The target is a bacterial DUF2190 family protein, or possibly one domain of it.

Target sequence: MAALTEDRRLEKYDGDELPYKVAANTTIYANSLVCLNTSGYAVPAADTENYKFLGVATEYVDNSAGANGDKSVRVWRKGVFEFGASALGITNLGDNVHVLDDQTVGTAAQATNDIACGKIAGFRSATSVLVDIDMR

Starting binder sequence: SNYSSQDLAYEAQLYFIEQMRKGRDYESLSEEIISLKSDEEIVNFFRNNLSLFREVSDEEVVKFYKELREYLRKMGASEFKRYLEFYR

Computed backbone of the complex, before any changes:
């Protein structure tokens, strides 16, 4: 690969929301955490080996009777959202958090597969936190 | 006790929001907290200003204070300030 000798063409996209094809036999609930499974389809987030975090579902999608990719879900790639968490404290502000399930996040010590999804931005209740997500 | 570290952290966040809504700035409030010296001063401050702390032991109040103090002293405390201002 050589250095450029002229300007290159480039189009910039917003990237705030992106569509992803949903896995077979799968329901995704609005405002839930969403991952890609090992086959590259959107699934409810879970602490599952080799899942990759996508973001937050903007909508409910019922692909429970469908094949892989029969439906798509639009996903927020960036934002500050409330999710469940427990046993965190003031010293965890700004720490990375990881997927535990499609509505719950935790520290690296609480998670098994280290699927990072954002940073702790604040506390919302005794059982929930604000998560600053930036997958863009 | 009946309250987790997350309960206490949430209560402290609410206190900051309440004080900032009343016109205190974050730096002034942080300095007031950091300047507490004795265990007696610490316990009195938290129990008088954050009612949840009336239901935890002196030892737990002092432990929480030390964690909060350490966090407030960090250069990275700006994340906390940023989200407190978002809530105002």
């Amino acid at each position: 690969m050589a250095a450029l000798t002229e300007d290159r063409r480039l189009e910039k996209y917003d990237g705030d929301e992106l569509p992803y094809k949903v896995a077979a036999n799968t329901t995704i609930y609005a405002n839930s955490l969403v991952c890609l499974n090992t086959s590259g389809y959107a699934v409810p987030a879970a602490d599952t080996e080799n899942y990759k975090f996508l973001g937050v579902a903007t909508e409910y999608v019922d692909n429970s009777a469908g094949a892989n990719g029969d439906k798509s879900v639009r996903v927020w790639r960036k934002g500050v959202f409330e999710f469940g968490a427990s046993a965190l404290g003031i010293t965890n502000l700004g720490d990375n958090v990881h997927v535990l399930d499609d509505q719950t996040v935790g520290t690296a010590a609480q998670a098994t597969n280290d699927i990072a999804c954002g940073k702790i931005a604040g506390f919302r209740s005794a059982t929930s936190v604000l998560v600053d997500i930036d997958m863009r | 006790s009946n309250y987790s570290s997350q309960d206490l952290a949430y209560e402290a966040q609410l206190y900051f929001i309440e004080q900032m809504r009343k016109g205190r700035d974050y730096e002034s409030l942080s300095e007031e907290i950091i300047s507490l010296k004795s265990d007696e001063e610490i316990v009195n401050f938290f129990r008088n200003n954050l009612s949840l702390f009336r239901e935890v032991s002196d030892e737990e109040v002092v432990k929480f204070y030390k964690e909060l103090r350490e966090y407030l002293r960090k250069m990275g405390a700006s994340e906390f300030k940023r989200y407190l201002e978002f809530y105002r």

Every structure and outcome here is a computational prediction, judged at the binding interface and not measured in an experiment.

What happens when the binder takes Phe80Asp and Arg82His, both in helix 6? The design comes out behind the starting binder in the prediction, and its position on the target is uncertain. Originally, Phe80 rests against the target's Leu93, and Arg82 forms a salt bridge with the target's Asp132. Aspartate is a poor partner for leucine, and histidine is short and mostly uncharged, so either mutation could be responsible.

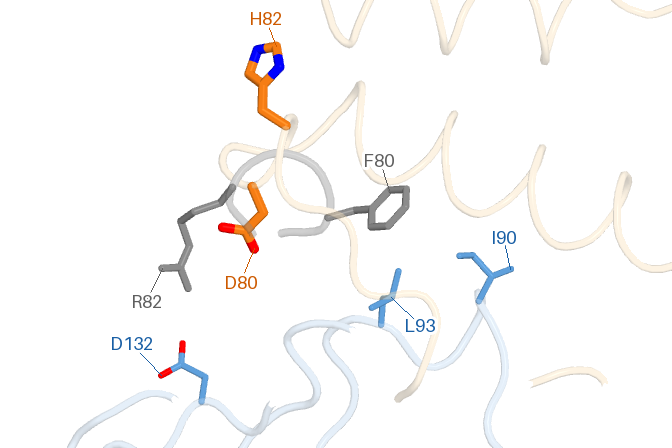
Phe80Asp and Arg82His laid onto the earlier pose near the target's Ile90, Leu93 and Asp132, with old side chains in gray, new ones in orange and target residues in blue. In every panel, a dashed line is a polar contact in that particular model; some don't hold up in repeat predictions, and the text doesn't count them.

How does Ala9Arg, in helix 1, fare? It comes out far behind in the prediction. The binder's small Ala9 nestles against the target's Gly89, Ile90 and Phe123, while the arginine version finds no dependable pose. A long, charged side chain probably has no room in this snug, nonpolar spot.

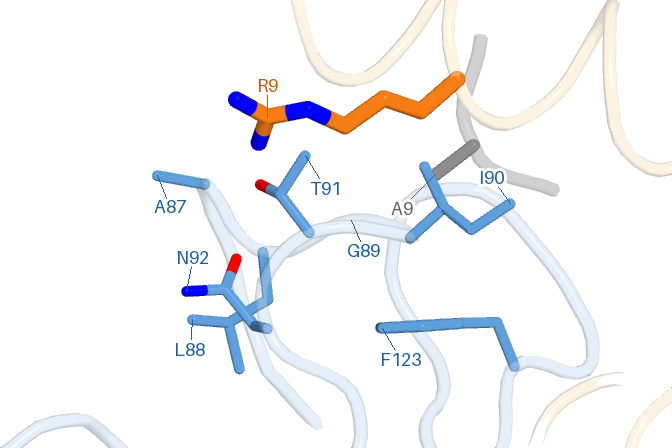
Ala9Arg beside the target's Gly89, Ile90 and Phe123.

What about Gln13Leu, one turn along that helix? The prediction puts this design far behind, with no clear binding arrangement. In the starting binder, Gln13 lies against the target's Gly122 and Phe123 and hydrogen bonds to the Phe123 backbone. Leucine cannot make that bond, which may matter in this particular setting.

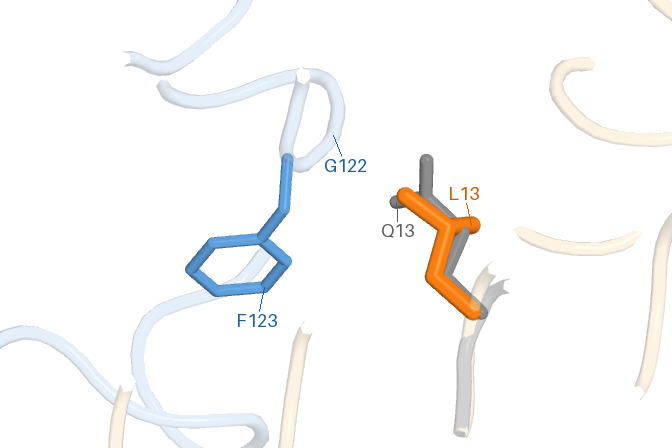
Gln13Leu laid onto the earlier pose, by the target's Gly122 and Phe123.

What do Ser5Asp in helix 1 and Tyr83Phe in helix 6 do together? They come out behind, and the predicted placement is unreliable. The binder's Ser5 hydrogen bonds to the backbone of the target's Leu88, while Tyr83 touches the target's Val80, Ala121 and Asp132 and hydrogen bonds to that aspartate. Phenylalanine lacks the hydroxyl for this bond, though the pair cannot show which mutation is costly.

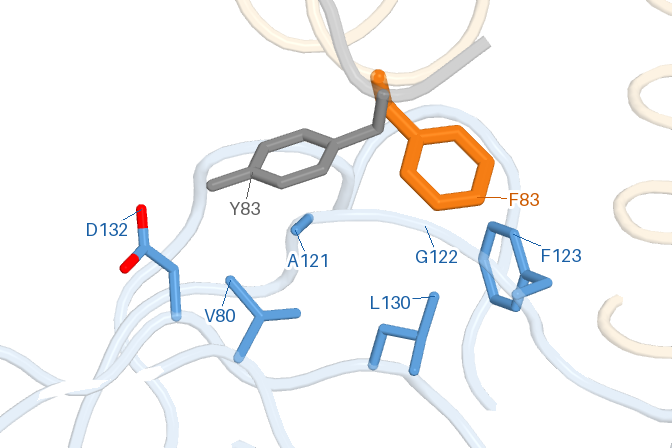
Tyr83Phe among the target's Val80, Ala121 and Asp132.

How does the binder respond to Tyr71Ile in helix 5 with Tyr83Asp? It lands far behind in the prediction, without a settled pose. Isoleucine has less reach than Tyr71, which leans on the target's Leu93. Aspartate at binder position 83 removes a ring and would bring negative charge near the target's Asp132. Both are plausible costs, and the starting binder remains the current lead.

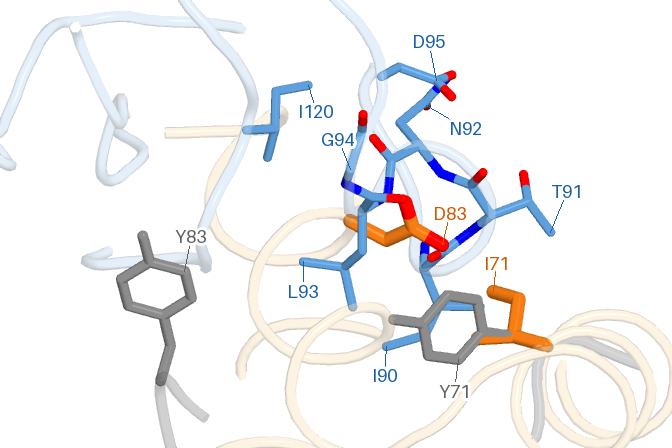
Tyr71Ile and Tyr83Asp laid onto the earlier pose, near the target's Leu93, Gly94 and Ile120.

What if Ser5Asp is paired with Ile17Ala, also in helix 1? This design comes out far ahead in the prediction and becomes the current lead, with both mutations carried forward. Asp5 gives up serine's hydrogen bond and only grazes the target's Leu88 and Gly89. Binder position 17 has no consistent contact before or after.

The gains appear nearby: the binder's Gln6 adds a hydrogen bond to the backbone of the target's Ser125, and Asp7 meets the target's Ala126 and bonds to its backbone. Meanwhile, the binder's Ala9 leaves Gly89, and Tyr10 loses both Ser125 and its bond to the Arg124 backbone. Helix 1 seems to settle differently, but neither mutation can be credited alone.

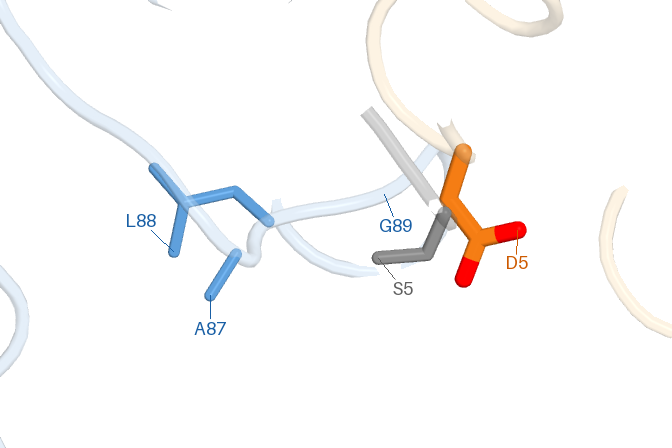
Ser5Asp next to the target's Ala87, Leu88 and Gly89.

Where do Glu67Tyr and Leu68Arg, neighbors in helix 5, take the design? It falls far behind the current lead in the prediction and adopts a different pose. Glu67 had rested on the target's Thr91, whereas Tyr67 just brushes Leu93 and Gly94. Leu68 had covered the target's Ile90; Arg68 instead touches Thr91 and Leu93, bonds to the Thr91 backbone and forms a salt bridge with Asp95. These new polar contacts apparently cannot make up for the original fit.

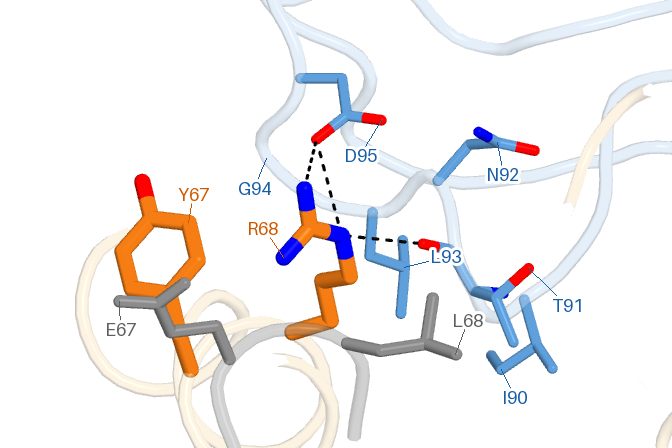
Glu67Tyr and Leu68Arg, with the old binder laid onto the new pose, near the target's Ile90, Thr91, Leu93 and Asp95.

What does Tyr83Phe do by itself? It comes out behind in the prediction. In the current lead, the binder's Tyr83 touches the target's Ala121 and Asp132, while Phe83 touches Ala121 and Gly94. Losing the Asp132 contact may be the cost, since the hydroxyl gives tyrosine a polar tip suited to a charged neighbor.

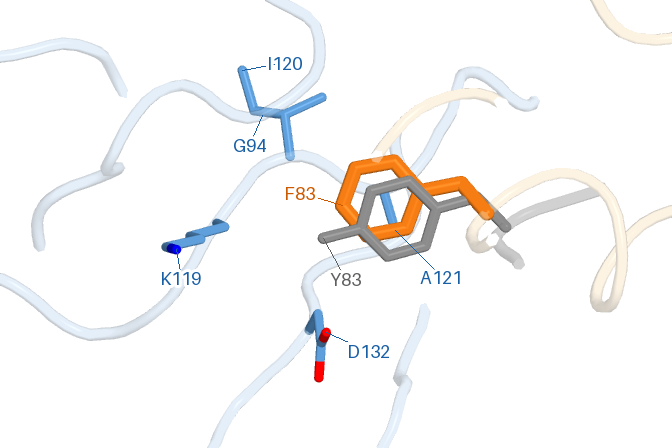
Tyr83Phe near the target's Gly94, Ala121 and Asp132.

How do Gln6Asn in helix 1 and Leu68Tyr fare as a pair? The prediction leaves them far behind, with no trustworthy pose. The binder's Gln6 hydrogen bonds to the target's backbone from Ala85 through Leu88 and at Ser125 and Ala126, and also lies against Phe123. Asparagine has the same amide on a shorter stalk and may not reach these partners. Tyrosine could also crowd the target's Ile90, where Leu68 sits.

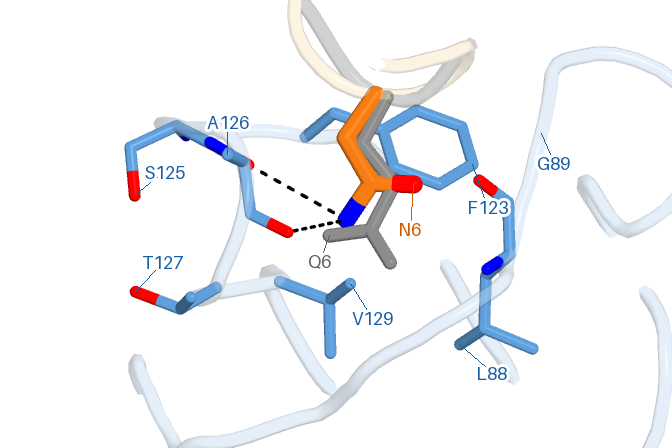
Gln6Asn among the target's Leu88, Phe123, Ser125 and Ala126.

What comes of Tyr10Leu, in helix 1? This design comes out far behind, and the prediction cannot place it with confidence. The binder's Tyr10 lies across Phe123 and Arg124 on a strand of the target. Leucine offers less surface than an aromatic ring, which this version of the binder may be unable to spare.

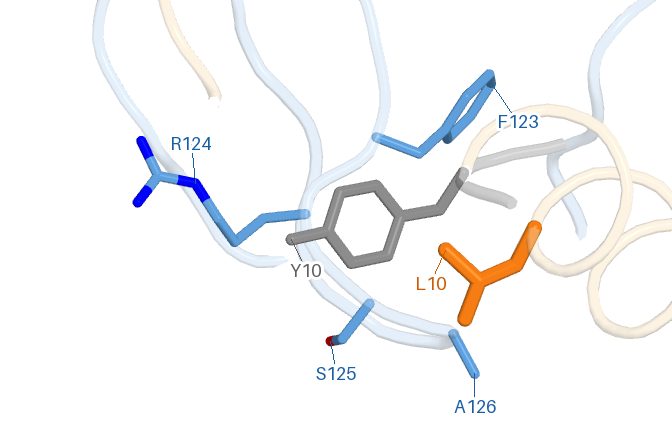
Tyr10Leu beside the target's Phe123 and Arg124.

What happens with Ala9Asp and, in helix 5, Phe64Asp? The result is far behind in the prediction, and the pose is unresolved. Both original binder residues touch the target's Ile90, and Ala9 also meets Phe123. Burying negative charges against these greasy side chains would be costly, a likely explanation that echoes the arginine result at position 9.

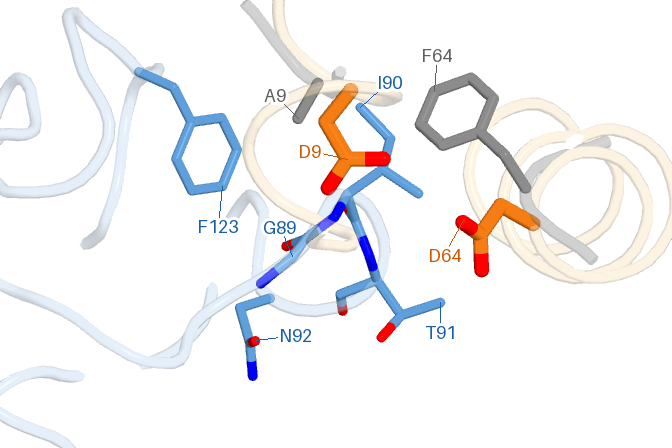
Ala9Asp and Phe64Asp laid onto the earlier pose, around the target's Ile90 and Phe123.

How does Gln13Leu fare in a binder carrying Asp5 and Ala17? It comes out ahead in the prediction and joins the current lead. Here Gln13 had touched the target's Leu93 and Gly122 and bonded to the backbone of Ala121 and Phe123. Leu13 trades those bonds for nonpolar contact with Ile90, Leu93 and Phe123, while the binder's Tyr87 loses touch with the target's Leu130.

The same mutation came out far behind in the starting binder. Perhaps the earlier changes to helix 1 let leucine reach this hydrophobic patch.

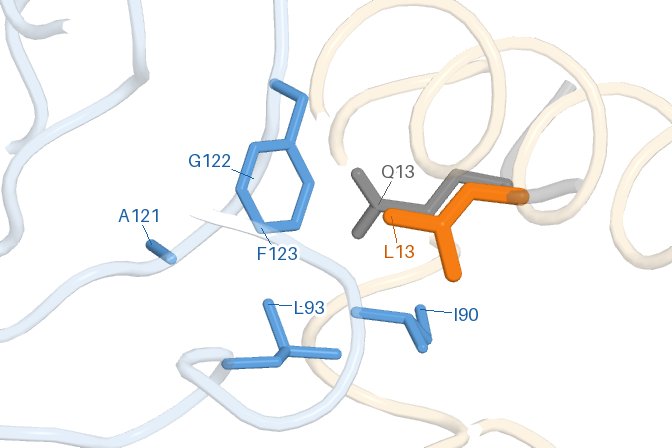
Gln13Leu among the target's Ile90, Leu93 and Phe123.

And what of Tyr83Phe with Leu13 in place? It comes out about level in the prediction, so the current lead keeps tyrosine. Either ring at binder position 83 touches the target's Leu93, Gly94 and Ala121. With Asp132 no longer a partner, the hydroxyl seems to have little to do.

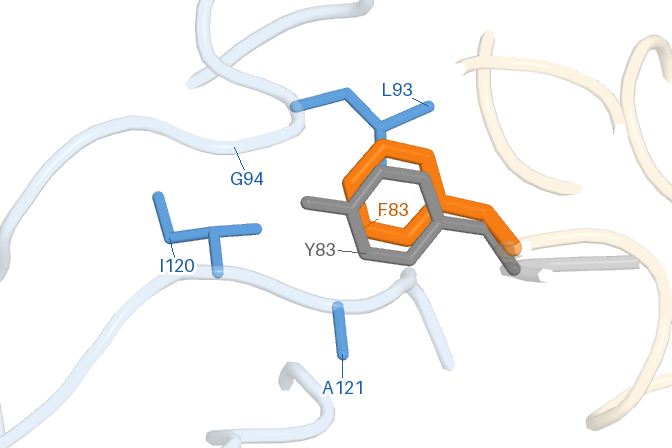
Tyr83Phe against the target's Leu93, Gly94 and Ala121.

What follows from combining Phe64Trp with Arg82His? The design drops far behind in the prediction. Trp64 still touches the target's Ile90, as phenylalanine did, but the binder's Glu67 loses contact with the target's Thr91. His82 gives up the salt bridge to the target's Asp132 and finds no lasting replacement. The bulkier ring, the missing charge or both could account for the drop.

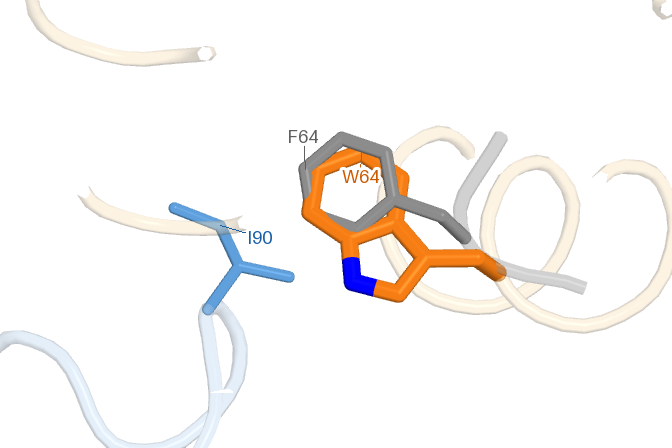
Phe64Trp beside the target's Ile90.

Where does Gln6Asn with Tyr83Phe land? It comes out far behind in the prediction, with no convincing placement on the target. Tyr83Phe alone made little difference to this same lead, which points to Gln6Asn as the main cause. The shorter side chain probably cannot sustain glutamine's hydrogen bonds to the target's backbone around Leu88 and Ala126.

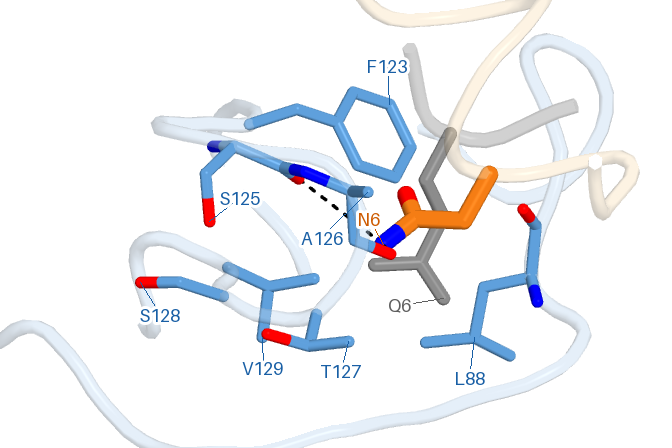
Gln6Asn near the target's Leu88, Phe123, Ser125 and Ala126.

What if Tyr10Leu is combined with Phe86Tyr, in helix 6? The pair comes out ahead in the prediction, and both mutations enter the current lead. Leu10 keeps tyrosine's contacts with the target's Phe123 and Arg124. Like phenylalanine before it, Tyr86 touches the target's Val80, Ala121 and Leu130 and hydrogen bonds through its backbone to Arg124.

These unchanged contacts do not explain the gain. Tyr10Leu alone came out far behind in an earlier lead, so its effect may depend on Leu13, Tyr86 or both.

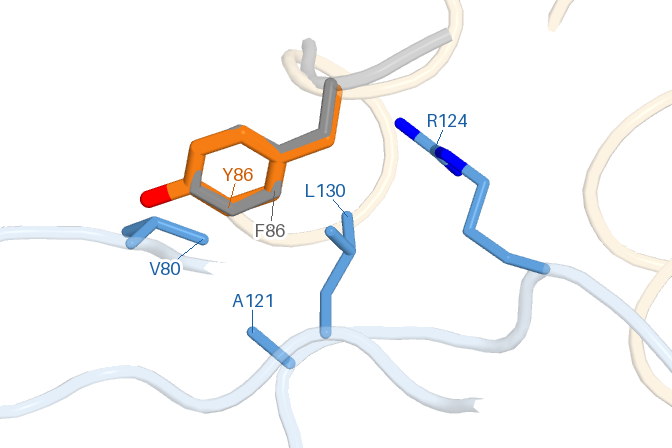
Phe86Tyr among the target's Val80, Ala121, Arg124 and Leu130.

What does Asp7Glu, in helix 1, change? The design comes out roughly even with the current lead in the prediction, and aspartate stays. The longer Glu7 still touches the target's Ala126 but loses the hydrogen bond to its backbone, suggesting that this bond contributes little.

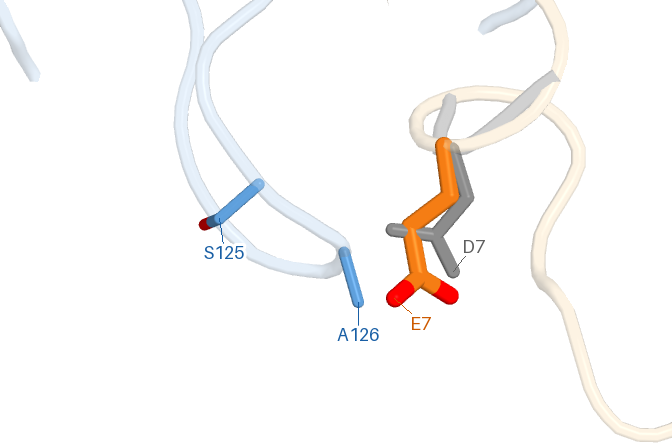
Asp7Glu next to the target's Ser125 and Ala126.

The best design overall carries Ser5Asp, Tyr10Leu, Gln13Leu, Ile17Ala and Phe86Tyr. It comes out far ahead of the starting binder in the prediction, with a confidently modelled interface.

Final binder sequence: SNYSDQDLALEALLYFAEQMRKGRDYESLSEEIISLKSDEEIVNFFRNNLSLFREVSDEEVVKFYKELREYLRKMGASEFKRYLEYYR

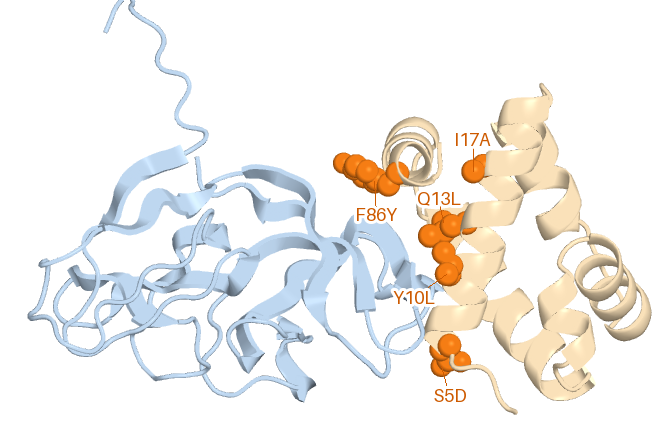
The whole final complex, with the target in pale blue, the binder in pale orange and side chains that differ from the start as orange spheres.

So what does this target want from a binder? The predictions favor glutamine at binder position 6, long enough to hydrogen bond with the target's backbone around Leu88 and Ala126. They also favor nonpolar cover for the target's Ile90, Leu93 and Phe123, with a small alanine at binder position 9 and leucine at 13. Leucine at 13 is favored only in the binder that already has Asp5 and Ala17, and leucine at 10 only alongside Leu13 and Tyr86.

In helices 5 and 6, the favored design keeps Phe64 on the target's Ile90, Tyr71 and Phe80 on Leu93, and Arg82 paired with Asp132, although these binder positions were only changed in pairs. Aromatic rings at binder positions 83 and 86 flank the target's Ala121, and in the later lead either tyrosine or phenylalanine serves at 83.

The predictions argue against shortening the binder's Gln6, placing charges against the target's hydrophobic patch, or giving up the fit around Ile90 for a new salt bridge.